The target is a DUF4325 domain-containing protein from Pseudomonadota.

Target sequence: MSDVFLAKEFSRHPAGRYKKDGPYSGELFREKYLIPAVDHREAIVVHLDGARGYGSSFLEEAFGGLVRMYSKETVEKFILLDSRDDNLLQRIKSYMQNAKGSDTSPKTRWFGV

Starting nanobody binder, numbered sequentially along the chain: QVQLVETGGGLVQTGGSLRLSCKASGRTYLIKAMGWFRQAPGKERDFVAKISWLLDTTTYADSVKGRFTISRDNASNMVYLLMNNLKPEDTAVYYCAAEVLVYTRGGGLEEKDYWGQGTQVTVSS

Here is the predicted structure of the unmutated complex.
Amino acid sequence: MSDVFLAKEFSRHPAGRYKKDGPYSGELFREKYLIPAVDHREAIVVHLDGARGYGSSFLEEAFGGLVRMYSKETVEKFILLDSRDDNLLQRIKSYMQNAKGSDTSPKTRWFGV
Amino acid sequence: QVQLVETGGGLVQTGGSLRLSCKASGRTYLIKAMGWFRQAPGKERDFVAKISWLLDTTTYADSVKGRFTISRDNASNMVYLLMNNLKPEDTAVYYCAAEVLVYTRGGGLEEKDYWGQGTQVTVSS
């Protein structure tokens, strides 16, 4: 189990969708912190407080992009979010729920524990 | 350090409905999931339903699929189990369960499971 304090360890000003958009993009955050957690099967807690704000492109690429690469089920095993900002958490949740490429086919989700 | 309190149990006739509620309180750092298990007299504790906290992904036991609905309230750390079309075989003590991350003494994070004390559901003919 690991954690990352985004504002301290990545940027207080995360911005942009892709690495070509700047040095602290959603793509880069996903590559540096989120993909390794999933690939190594080591859960990570992402601490989101302390940043100056989060743009939609950053959040959607970091978290929605992770779901597109794997699945909702896999991402839920390894990614946890910590923030006092409930609206921020709901925004991220919405991006992850709406990401396509999901293998959450309704017919398979309903069976088993 | 985390406490789960169930409410909403009781006596109901076959075909009836009940809604169970569970509130997680205490020093909860992060909830990963909450759910319901049940235990009939003389039987093992069986899984009923689970909802993930990150994406609200739901999972149901086959025996309750289509009749029971799990949901939650993000703002209050509440989870609900709406039980429709109840049958005598649904009679059991229903336990709320939670998977959480909590602080250790060393300041790290540890995954722990917590259980409520249970609420009786009795379905009569």

Every structure and binding verdict here is a prediction from a modeled interface, not a measurement.

## Step 1: position 30

Would Leu30→Asn in the binder's CDR1 be expected to mature affinity? No, it erodes predicted affinity. Leu30 rests against the target's strand residues Val45, Leu80, Leu81 and Asp82. The Asn variant cannot be placed with confidence, so its contacts are unknown, but a polar amide is probably a poor match for this largely nonpolar patch. The starting design remains the incumbent, the best so far.

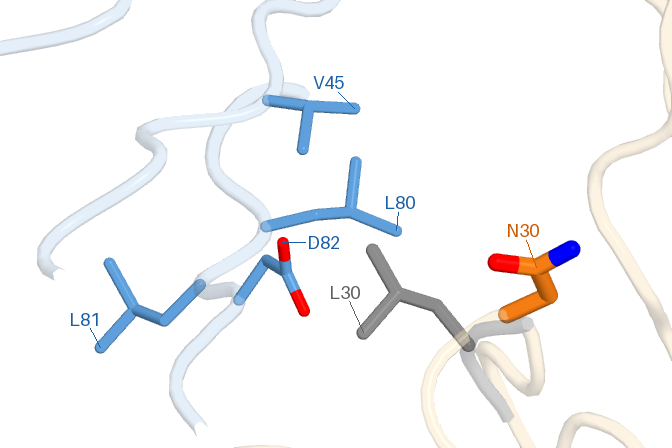
Leu30→Asn is overlaid on the earlier pose near Val45, Leu80, Leu81 and Asp82, with the old side chain gray, the new one orange and target residues blue. Only one of the repeated predictions is pictured each time, with dashes for its possible hydrogen bonds; a bond that most other predictions lack is treated as absent in the text.

## Step 2: position 56

Would Asp56→Gly in CDR2 help or hurt the modeled interaction? It hurts badly. Asp56 lies against the target's helical Lys93 and forms a salt bridge with it, while the variant yields no reliable pose. Glycine removes the charge and makes the backbone more flexible, and either could contribute. The incumbent stays.

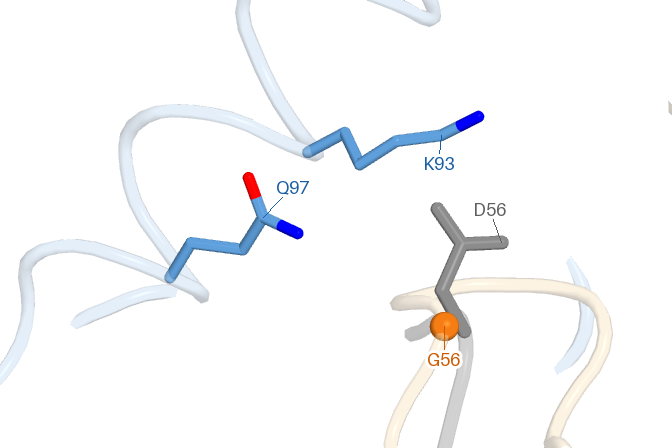
Asp56→Gly is shown with the target's Lys93 and Gln97.

## Step 3: position 30

Is predicted binding diminished in the Leu30→Gly variant? Yes, it is diminished, and the incumbent stands. The model finds no convincing placement. Glycine has no side chain to cover the target's Val45, Leu80 and Leu81, so this result and the Asn result both suggest a need for nonpolar bulk.

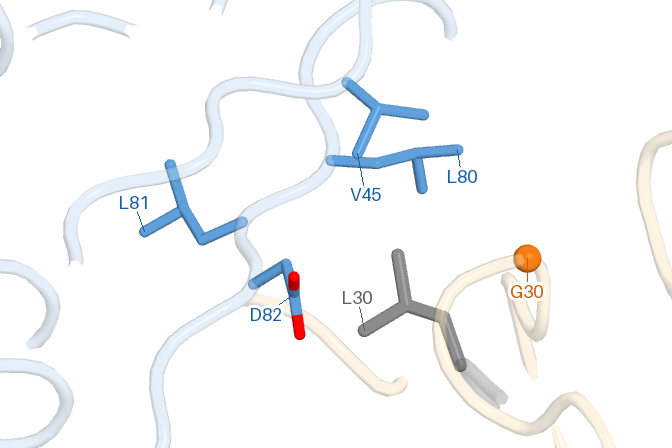
Leu30→Gly is shown with the target's Val45, Leu80, Leu81 and Asp82.

## Step 4: position 55

Would Leu55→Asn in CDR2 count as affinity-maturing in the model? No, predicted affinity falls steeply, and the substitution is dropped. Leu55 nestles among the target's helical Lys72, Glu76, Met96 and Gln97, and its backbone hydrogen-bonds to Glu76 and Gln97. The variant's pose is uncertain. Asparagine probably cannot replace leucine's packing against methionine and the carbon stems of the polar residues.

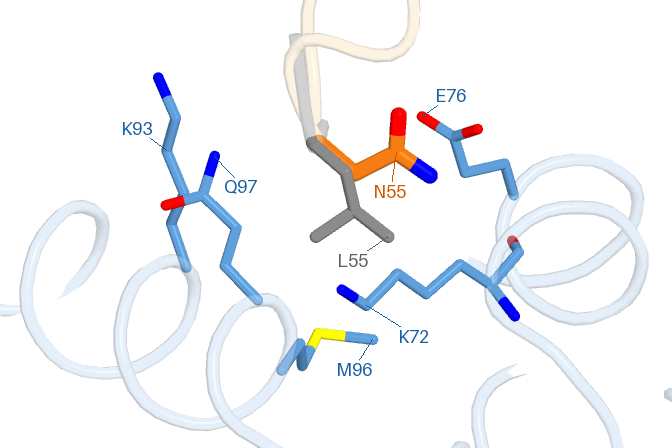
Leu55→Asn is overlaid on the earlier pose near the target's Lys72, Glu76, Met96 and Gln97.

## Step 5: position 52

Does Ser52→Asn in CDR2 help or hurt predicted binding? It hurts greatly, leaving the incumbent in place. Ser52 hydrogen-bonds to the target's Glu76, and with Asn no dependable pose emerges. Asparagine can also donate a hydrogen bond, so the likely problem is its greater size or different geometry.

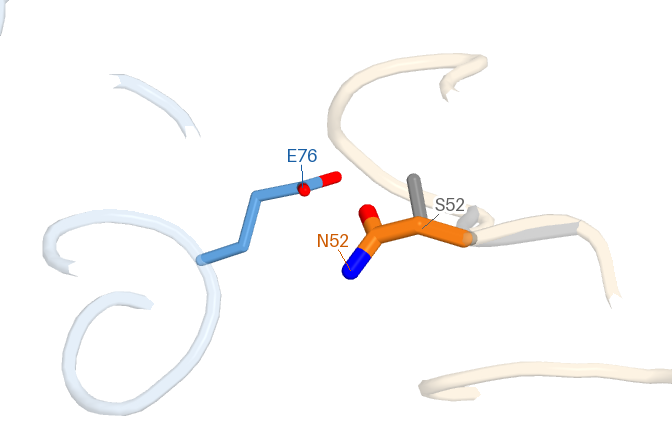
Ser52→Asn is overlaid on the earlier pose beside the target's Glu76.

## Step 6: position 107

Is modeled binding diminished by Gly107→Arg in CDR3? No, it stays about the same. Neither residue makes a lasting contact with the target, so the added charge has no evident partner. The hydrogen bond from binder Asn74 to target Gln90 disappears at little apparent cost. The incumbent is retained.

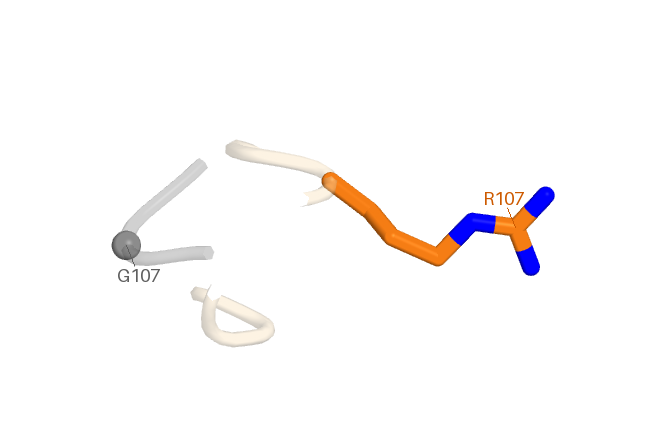
Gly107→Arg is shown with the old binder overlaid on the new pose and no target residue near enough to draw.

## Step 7: position 55

Would Leu55→Asp be predicted to mature affinity? No, it erodes it severely, and the incumbent holds. Leucine's snug seat between the target's helices gives way to an uncertain pose. Aspartate lacks the nonpolar surface and would put a negative charge near the target's Glu76. Since neutral Asn also fares badly, lost packing may be explanation enough.

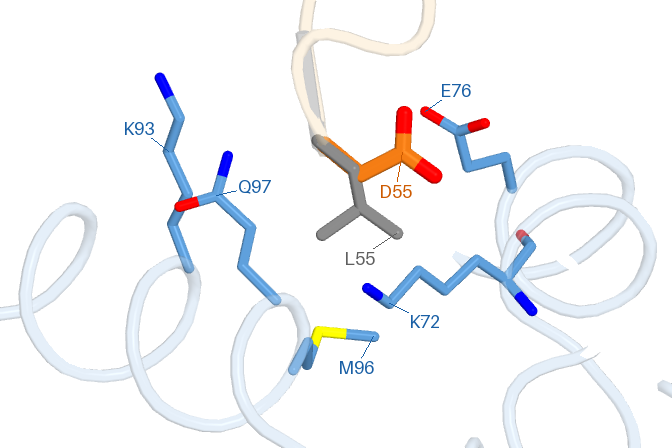
Leu55→Asp is overlaid on the earlier pose near the target's Lys72, Glu76, Met96 and Gln97.

## Step 8: position 52

Would Ser52→Asp be expected to help or hurt? It hurts predicted binding sharply and is set aside. The variant has no trustworthy pose. A carboxylate cannot normally donate serine's hydrogen bond to the target's Glu76 and would repel it. Together with Asn, this suggests that the site needs a small donor.

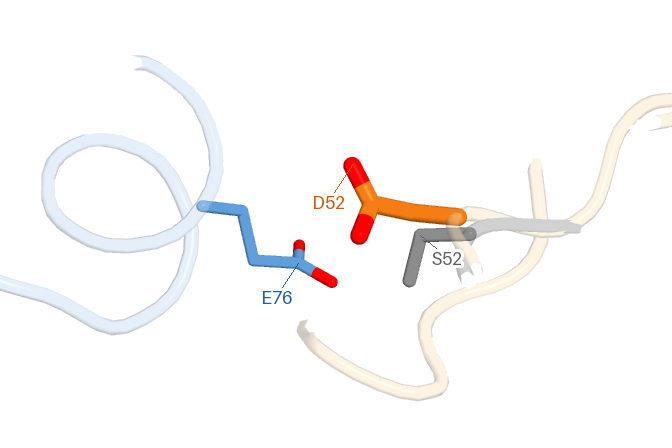
Ser52→Asp is overlaid on the earlier pose beside the target's Glu76.

## Step 9: position 55

Does the Leu55→Gln variant show diminished binding in the model? Yes, greatly diminished, so the incumbent continues. Again the binder cannot be positioned reliably. Glutamine reaches farther than asparagine, but its extra length apparently does not replace leucine's branched, nonpolar contact with the surface around the target's Met96.

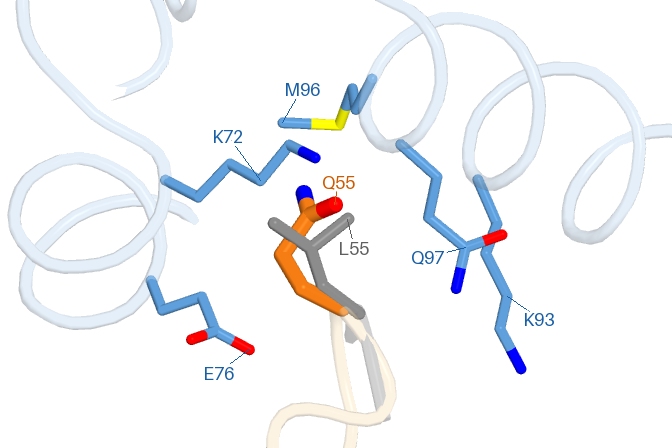
Leu55→Gln is overlaid on the earlier pose near the target's Lys72, Glu76, Met96 and Gln97.

## Step 10: position 57

Is Thr57→Ser in CDR2 an affinity-maturing change by prediction? No, computed affinity stays about flat, and Thr is kept. Both hydroxyls hydrogen-bond to the target's Glu76, so threonine's methyl group seems dispensable. The pose shifts, separating binder Phe47 from target Val113 and binder Asn74 from target Gln90, with little net effect.

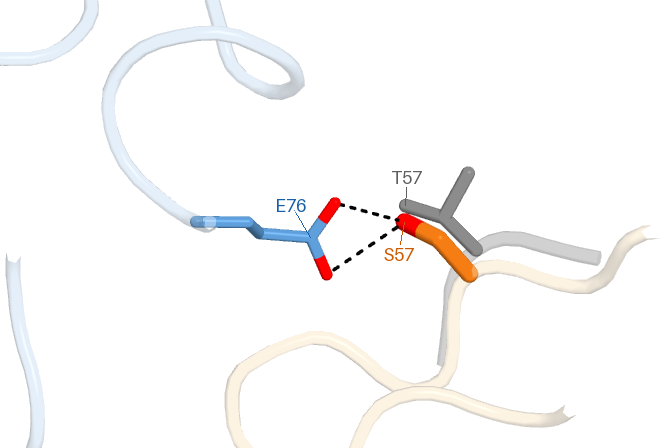
Thr57→Ser is shown with the target's Glu76.

## Step 11: position 55

Does Leu55→Phe help or hurt the computed interaction? It hurts, though less than the polar replacements do, and the incumbent stays. This pose is also unresolved. Keeping nonpolar character may soften the loss, but a broad, rigid ring probably fits poorly where leucine sits among the target's Lys72, Glu76, Met96 and Gln97.

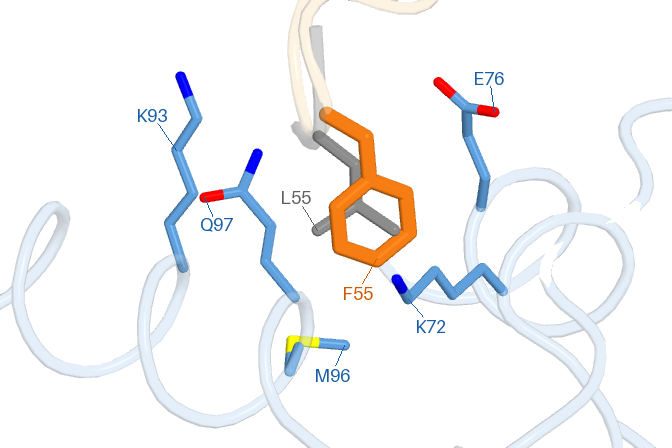
Leu55→Phe is shown with the target's Lys72, Glu76, Met96 and Gln97.

## Step 12: position 101

Is predicted binding diminished in the CDR3 variant Leu101→Val? No, it is greatly enhanced, and this becomes the incumbent. Leu101 touches the target's Met1 and Leu80, whereas Val101 keeps only Leu80.

The pose shifts. Binder Tyr29 now meets target Val45, and binder Lys32 lies against target Lys77 and hydrogen-bonds to its backbone. Meanwhile binder Leu30 leaves target Val45 and Asp82, and binder Phe47 leaves target Val113. The shorter side chain may let the loops settle more favorably, although its own contacts do not explain so large a gain.

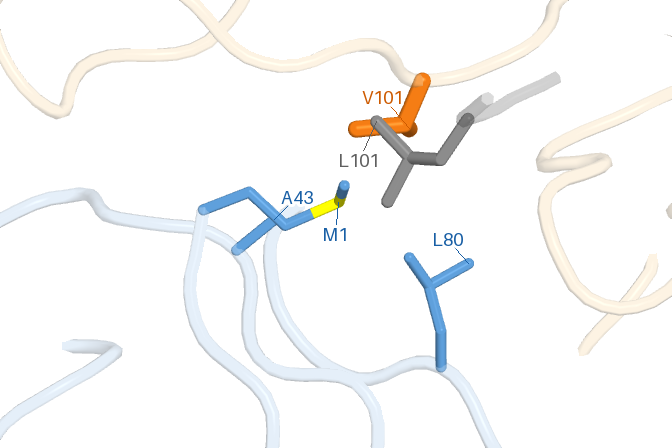
Leu101→Val is shown near the target's Met1, Ala43 and Leu80, with the old binder overlaid on the new pose.

## Step 13: position 103

Would Tyr103→Arg in CDR3 be expected to mature affinity? Yes, predicted affinity improves, and Arg103 joins Val101 in the incumbent. Tyrosine touches the target's Ser2 and hydrogen-bonds to Asp3. Arginine instead forms a salt bridge with Asp3, plausibly a better match for that acidic side chain.

The accompanying shift may also matter. Binder Leu30 returns to target Val45 and Asp82 as binder Tyr29 leaves them. Binder Val101 reaches target Met1, and binder Lys32 loses its packing against target Lys77.

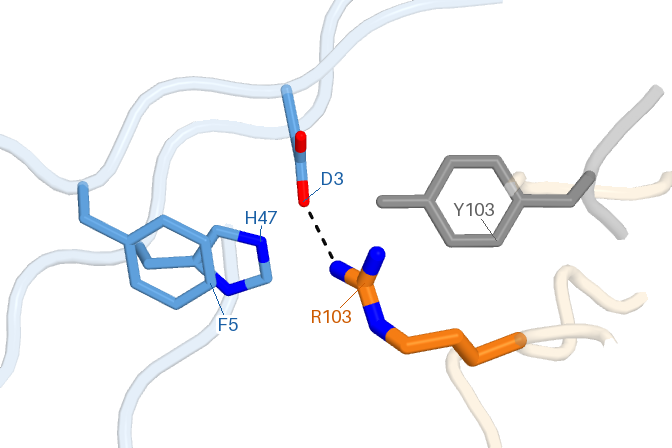
Tyr103→Arg is shown near the target's Asp3, Phe5 and His47, with the old binder overlaid on the new pose.

## Step 14: position 30

On this incumbent, would Leu30→Asn help or hurt modeled binding? It hurts heavily and is not kept. Leu30 presses against the target's Val45 and Asp82, but Asn30 only grazes these and Leu80 and Leu81. A new hydrogen bond from binder Asn74 to target Lys93 does not compensate. This supports the earlier inference that the position needs nonpolar bulk.

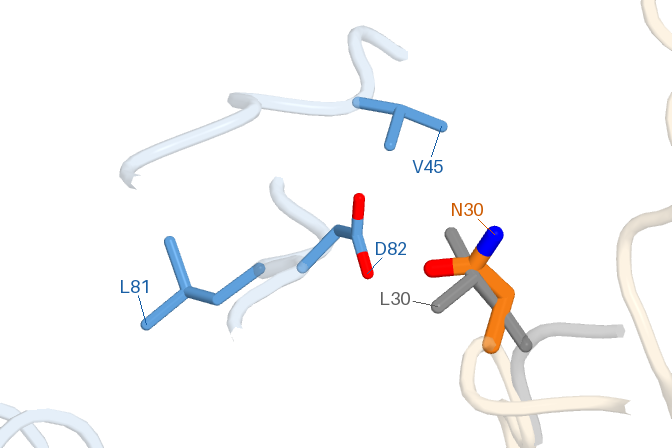
Leu30→Asn is shown with the target's Val45, Leu81 and Asp82.

## Step 15: position 34

Does Met34→Val in CDR1 diminish predicted binding? No, it enhances it, and the variant becomes the incumbent. Met34 has no persistent target contact, and Val34 merely brushes the target's Trp110, which hardly explains the gain.

Position 34 usually points into the nanobody core, so valine may act by reseating CDR1. The pose does shift: binder Tyr29 takes over target Val45 and Asp82 from binder Leu30, which moves to target Met1, and binder Lys32 parts from target Leu80.

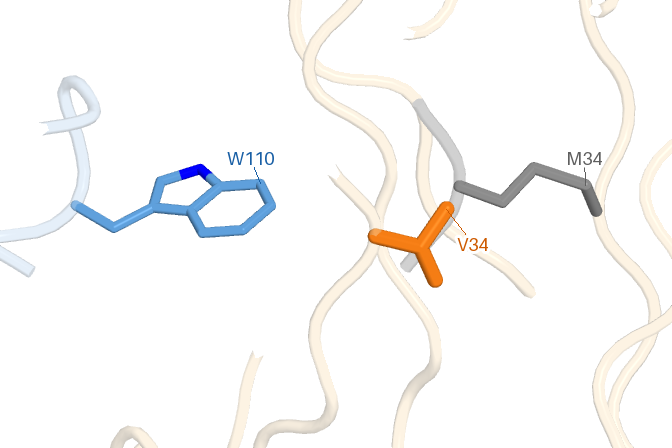
Met34→Val is shown with the target's Trp110.

## Step 16: position 113

Would Asp113→Tyr in CDR3 be considered affinity-maturing in the model? No, predicted affinity stays roughly flat, and the incumbent stands. Asp113 forms a salt bridge with the target's Arg109 and both touches and hydrogen-bonds to Trp110, while Tyr113 makes no sustained contact.

Binder Phe37, Phe47 and Lys50 also lose contacts with target Trp110, Val113 and Pro106, respectively, while binder Leu55 gains packing against target Gln97. The contacts do not explain the even outcome, though the target's C-terminal loop may contribute little.

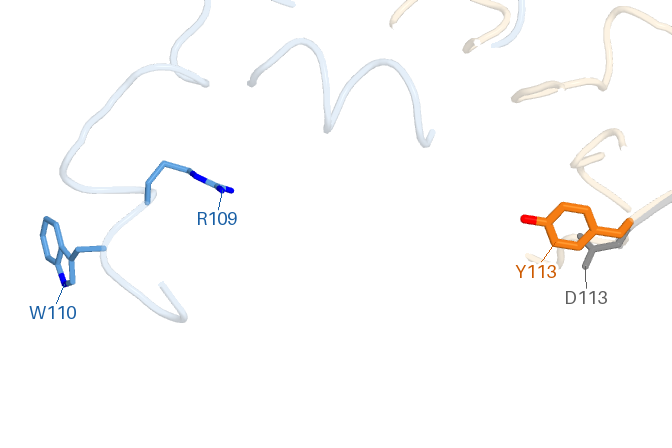
Asp113→Tyr is shown with the target's Arg109 and Trp110.

## The resulting design

The best design carries Met34→Val, Leu101→Val and Tyr103→Arg. Its interface is modeled with confidence, and it is predicted to bind far better than the start.

Final sequence: QVQLVETGGGLVQTGGSLRLSCKASGRTYLIKAVGWFRQAPGKERDFVAKISWLLDTTTYADSVKGRFTISRDNASNMVYLLMNNLKPEDTAVYYCAAEVVVRTRGGGLEEKDYWGQGTQVTVSS

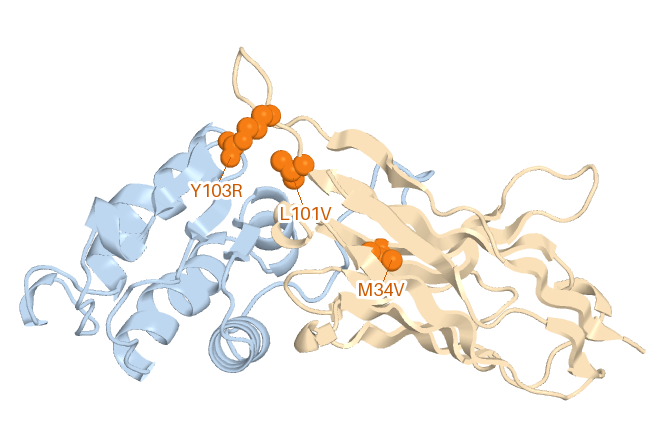
The whole final complex shows the target in pale blue, the binder in pale orange and the side chains that differ from the start as orange spheres.

## What the target wants

Against the target's helices, the predictions favor keeping CDR2 intact. That means small hydroxyl donors at binder positions 52 and 57 for target Glu76, leucine at 55 beside target Met96, and aspartate at 56 for target Lys93. Serine serves about as well as threonine at 57.

Along the target's strands and N-terminus, they favor nonpolar bulk at binder position 30, compact valine at 101 against target Leu80, and arginine at 103 facing target Asp3. Valine at 34 is also favored, probably indirectly. Binder positions 107 and 113 tolerate the substitutions tried, without predicted benefit.

The predictions argue against Asn or Gly at binder position 30, Asn or Asp at 52, polar side chains or Phe at 55, and Gly at 56.